User: Which surface of the Bacteroides DUF4840 domain-containing protein does this 92-residue minibinder cover?

Target: MLLSLCCFMSCNKDEDLFSRDEIQRFLFNMKDDYYGTVEVICRKDSLTLDTLKTVARSRDSLMFIMPLEPIAKMVSDKSVAQRLCDIGEITVTAGYEFLNATGETYTNFRLYPEDAIIYGGLGAPPTIRIVFSSLYDGRYEYYNQKNYISFNIAPAELWVNGEKYETFQVPYADKIVYHFEGETK

Starting binder: SERMDMVREILARARSQMDMGDPNDPFRNWLLQLIAAADAGESEAAVLRLAEDIARQSAHAPRTLGHELQSKYWKNAYQLRFALDDIIAALQ

Advisor: It lies across the target's strands and neighbouring loops, mainly using helix 4. That surface mixes nonpolar I41, V177 and P171 with aromatic Y172 and charged R139, E141 and K175. All structures and outcomes here are computed from modelled interfaces, not measured.

User: What does Q70Y do in the binder's helix 4?

Advisor: It is predicted to be neutral. Tyrosine keeps glutamine's contact with target R139 and also reaches target H179, to no evident advantage. The start remains the running best.

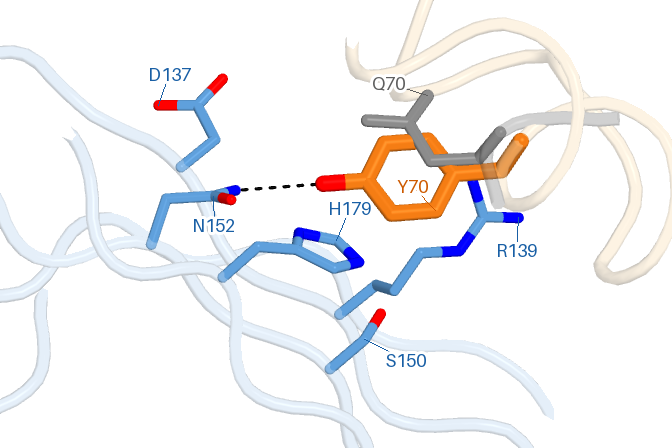
Q70Y, with the old side chain gray, the new one orange, and target residues including R139 and H179 blue. Throughout, dashed lines are the polar contacts of just the one model drawn; the text follows the consensus of the predictions, so the two can differ.

User: And Q79V with A90I, further along that helix?

Advisor: The modelled interaction is about unchanged, so neither is kept. Valine, like glutamine, only grazes target I41. Isoleucine still rests against target Y172, but alanine's backbone hydrogen bond to it disappears.

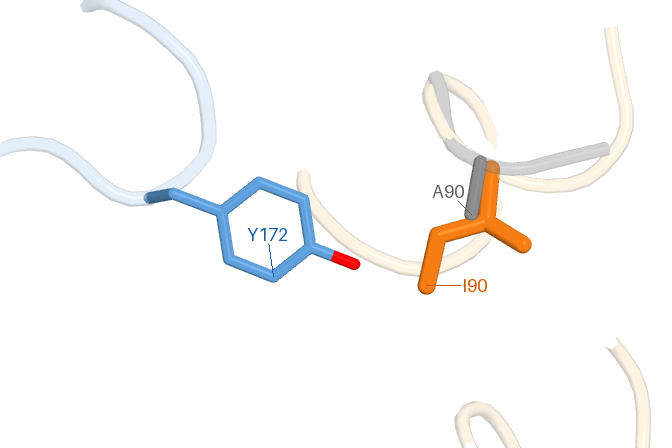
A90I beside target Y172.

User: What about R81Q with D86N, also in helix 4?

Advisor: This design is inferior by the score. R81 lay against target Y136, and D86 formed a salt bridge with target K175. The variant cannot be placed reliably; losing that charge pair may matter, but neither edit is isolated.

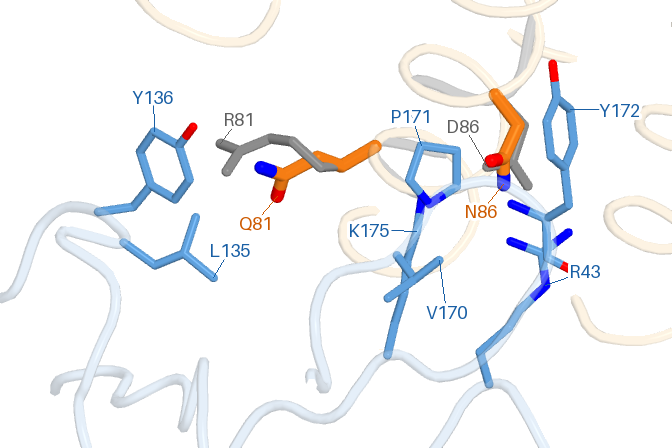
R81Q and D86N overlaid on the earlier pose, near target Y136, Y172 and K175.

User: How do H67R and W74I fare in the same helix?

Advisor: The modelled interaction gets much stronger, making this the running best. Histidine touched target R139 and E141; arginine forms a salt bridge with E141 and leans on target Y148. Tryptophan covered target E39, I41 and H179, while the smaller isoleucine retains H179. Binder Q79 also gains a hydrogen bond to the target's C42 backbone. Charge pairing, easier seating or both could explain the gain.

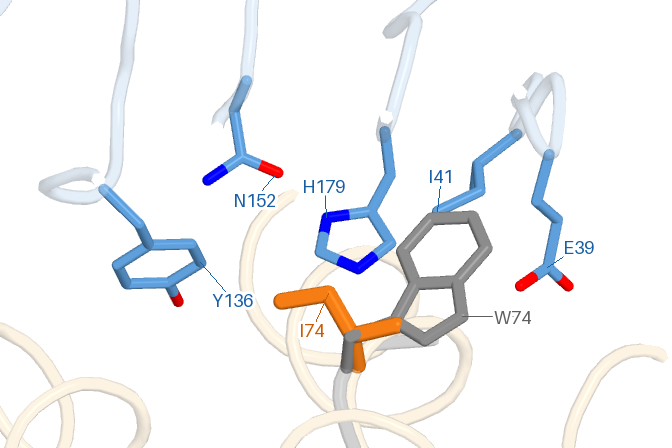
W74I among target E39, I41 and H179.

User: From there, what about G66I, in the loop before helix 4, with R81N?

Advisor: The pair is predicted to be strongly deleterious. G66 only brushed target R139, as R81 did target L135 and Y136. No dependable placement emerges, and such light contacts do not explain the loss.

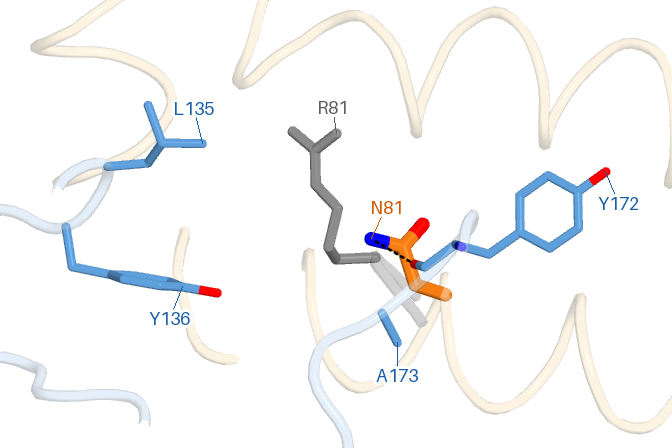
R81N near target L135 and Y136.

User: And G66Y alone?

Advisor: It is far inferior by the score, with an uncertain binding arrangement. Glycine hardly touches target R139, so this loop may instead need its small size or backbone freedom, which would also fit the G66I design.

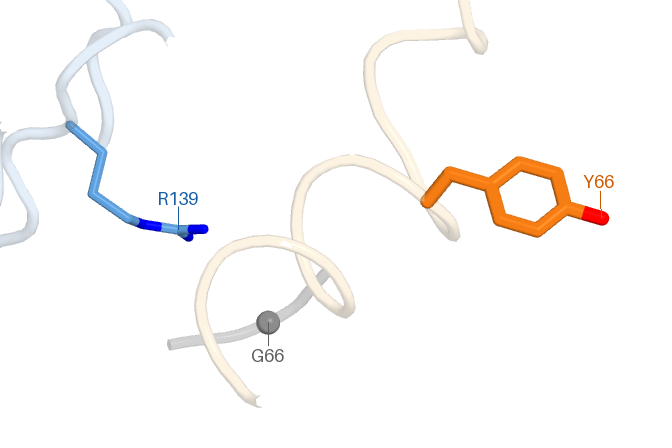
G66Y overlaid on the earlier pose, beside target R139.

User: What happens with I74H and D85E in helix 4?

Advisor: The modelled interaction gets much weaker, and the new contacts are uncertain. I74 sat against target H179, while D85 paired with target K175. A polar ring or a longer acid could disturb those fits.

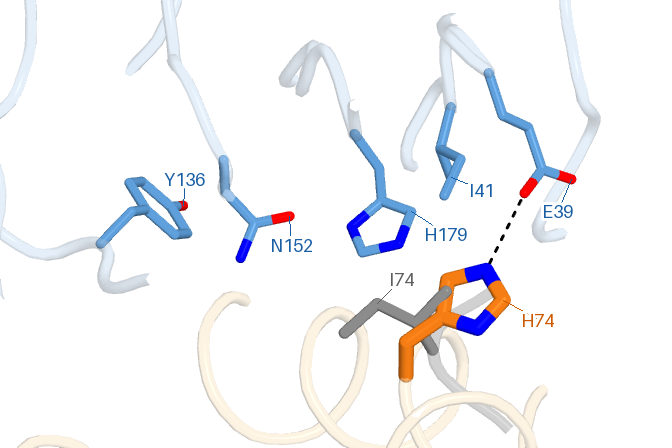
I74H near target I41 and H179.

User: What about D85F by itself?

Advisor: It is predicted to be highly deleterious. Phenylalanine cannot replace aspartate's salt bridge to target K175, and the binder finds no convincing position. Both replacements tried here are consistent with a preference for a short acid.

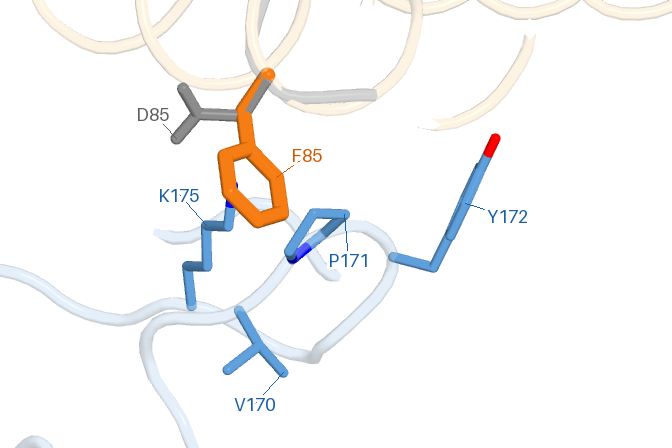
D85F overlaid on the earlier pose, near target Y172 and K175.

User: How does P62N in helix 3 do?

Advisor: It is superior by the score and joins H67R and W74I in the running best. Proline rested on target Y136; asparagine makes a backbone hydrogen bond to target R139, although binder R63 loses its salt bridge to target D137. Removing proline's constraint may let the backbone settle more favorably.

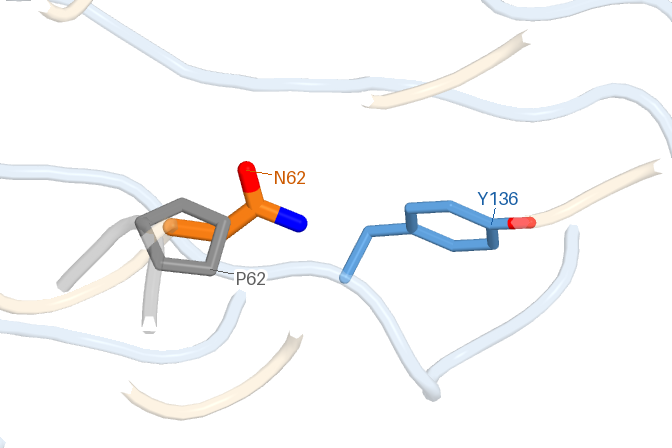
P62N beside target Y136.

User: And Y78E, midway along helix 4?

Advisor: The modelled interaction gets weaker. Tyrosine contacted target I41, Y136, N152 and V177. Glutamate hydrogen-bonds to N152 and still touches I41 and V177, but loses Y136. A charge probably suits this partly nonpolar patch less than a ring does.

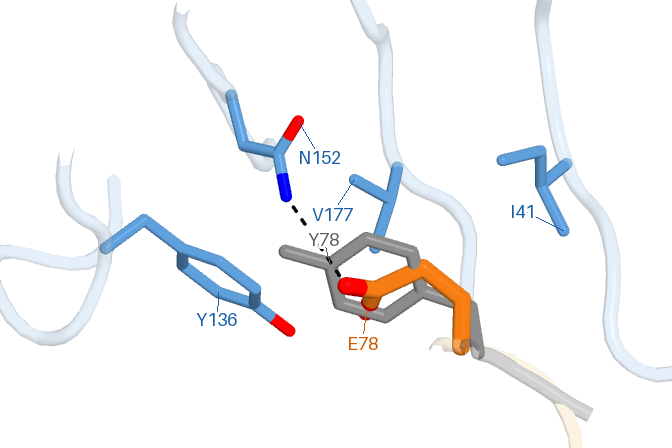
Y78E among target I41, Y136, N152 and V177.

User: What follows from R63S in helix 3 with R81G?

Advisor: The design is far inferior by the score. R63 made a backbone hydrogen bond to target R139, and R81 touched target Y136; their replacements cannot be located with confidence. Glycine might destabilize helix 4, though either edit could be responsible.

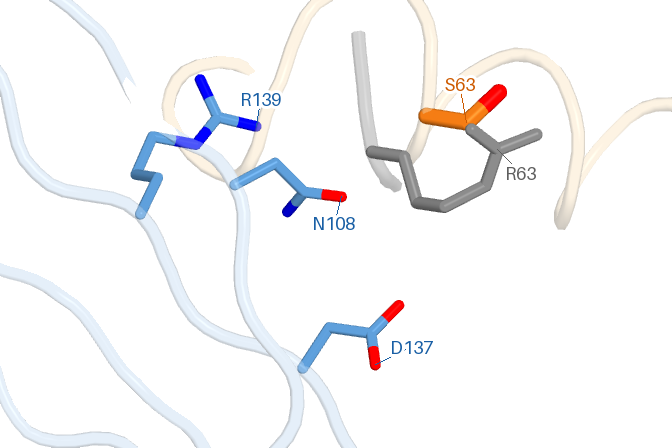
R63S overlaid on the earlier pose, near target N108, D137 and R139.

User: What about F82I in helix 4?

Advisor: The predicted effect is strongly deleterious. Phenylalanine spanned target I41, R43, K175 and V177. The variant has no reliable placement, perhaps because a shorter, branched side chain cannot cover that patch.

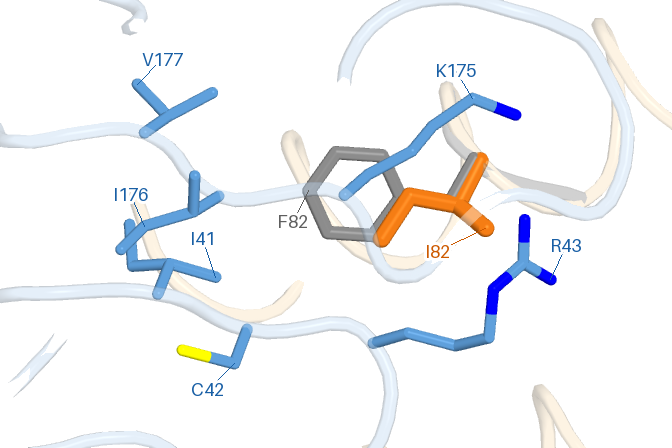
F82I overlaid on the earlier pose, among target I41, R43, K175 and V177.

User: Back at binder position 70, what does Q70R do?

Advisor: It weakens the modelled interaction. Arginine keeps glutamine's hydrogen bond to target S150 and adds salt bridges to target E141 and E181, but sits close to the target's positive R139. Repulsion or the cost of burying charge may outweigh the additions.

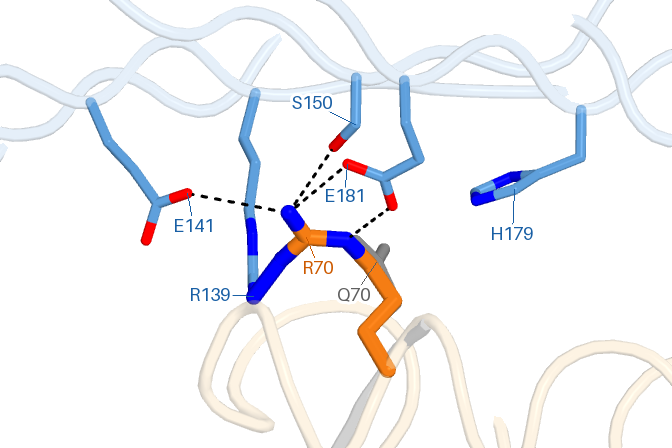
Q70R among target R139, E141, S150 and E181.

User: And Q17W in helix 1 with R81V?

Advisor: Together they are predicted to be neutral, so the running best stands. Where glutamine skimmed a target loop, tryptophan lies against its R43 and hydrogen-bonds to target D45. Valine gives up arginine's contact with target Y136. The effects may cancel, or both may be small.

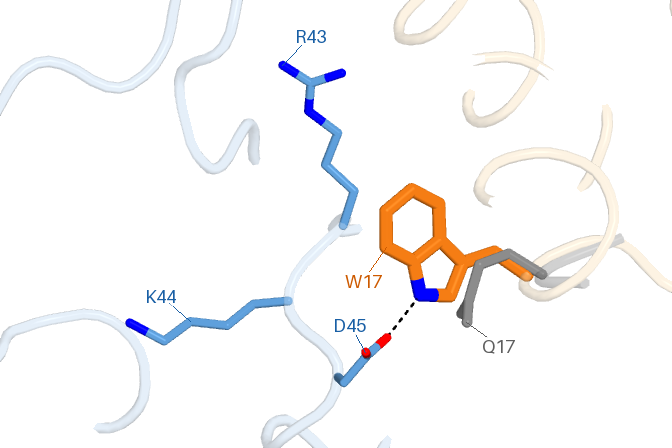
Q17W beside target R43, K44 and D45.

User: How does R67Y compare?

Advisor: It is far inferior by the score. Arginine paired with target E141 and rested on target Y148, whereas tyrosine only grazes them. That suggests a long, positive side chain matters here.

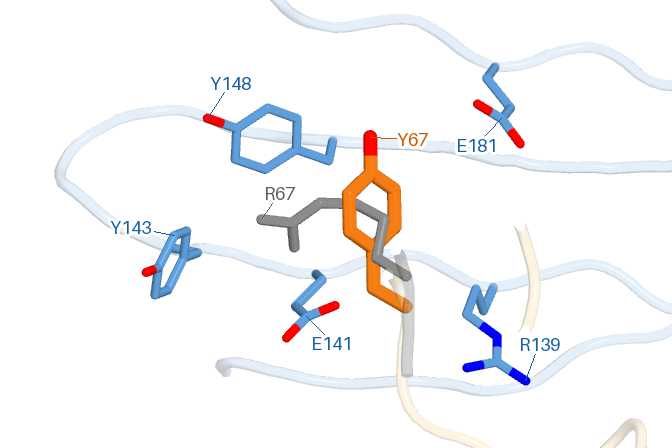
R67Y near target E141, Y148 and E181.

User: What about the loop edit L65S with D86E?

Advisor: The modelled interaction becomes much weaker, with no trustworthy arrangement. L65 made a backbone hydrogen bond to target R139; D86 bridged to target R43 and K175 and hydrogen-bonded with target Y172. A longer acid may misalign that network, but serine could also alter the loop.

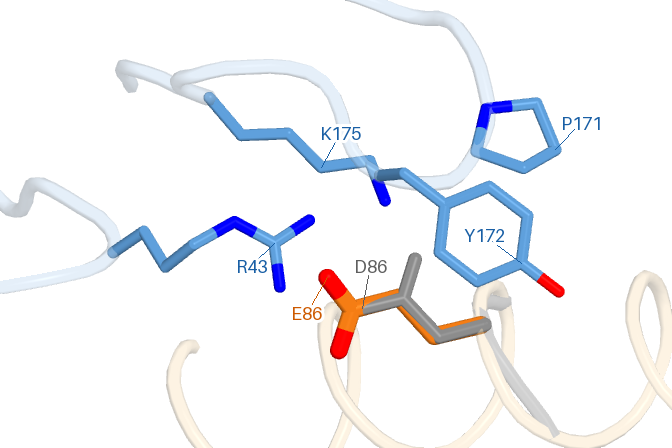
D86E overlaid on the earlier pose, near target R43, Y172 and K175.

User: And R13W in helix 1?

Advisor: It is predicted to be severely deleterious. Arginine sat near the like charge of target R43, and tryptophan's contacts are uncertain. Removing repulsion would be expected to help, so the contacts do not explain this result.

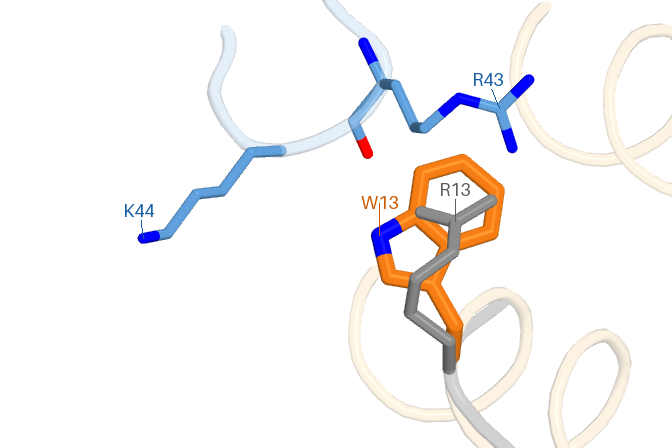
R13W overlaid on the earlier pose, beside target R43 and K44.

User: Which design is best overall?

Advisor: The one carrying P62N, H67R and W74I, which is far superior to the start by the score and has a confidently predicted interface.

Its sequence: SERMDMVREILARARSQMDMGDPNDPFRNWLLQLIAAADAGESEAAVLRLAEDIARQSAHANRTLGRELQSKYIKNAYQLRFALDDIIAALQ

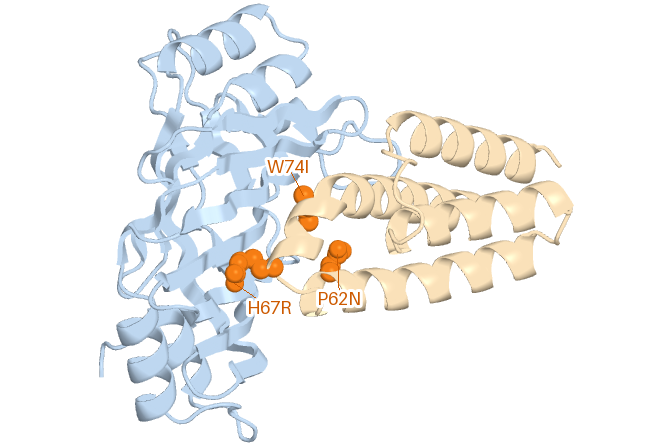
The final complex, with the target pale blue, the binder pale orange and side chains that differ from the start as orange spheres.

User: What does this target want from a binder?

Advisor: The predictions favor an interface carried by helix 4: arginine at 67 for target E141, an uncharged residue at 70 near target R139, and aromatics at 78 and 82 over target I41 and V177. Isoleucine appears to suit 74, and short acids suit 85 and 86 beside target K175, though 74 and 86 never change alone. Ahead of that helix, the predictions favor asparagine at 62 and glycine at 66, in a stretch whose backbone engages target R139.

They argue against bulk at binder position 66, tyrosine at 67, positive charge at 70, an acid at 78, losing the ring at 82, replacing either aspartate, and tryptophan at 13. Extra contacts alone do not ensure stronger predicted binding.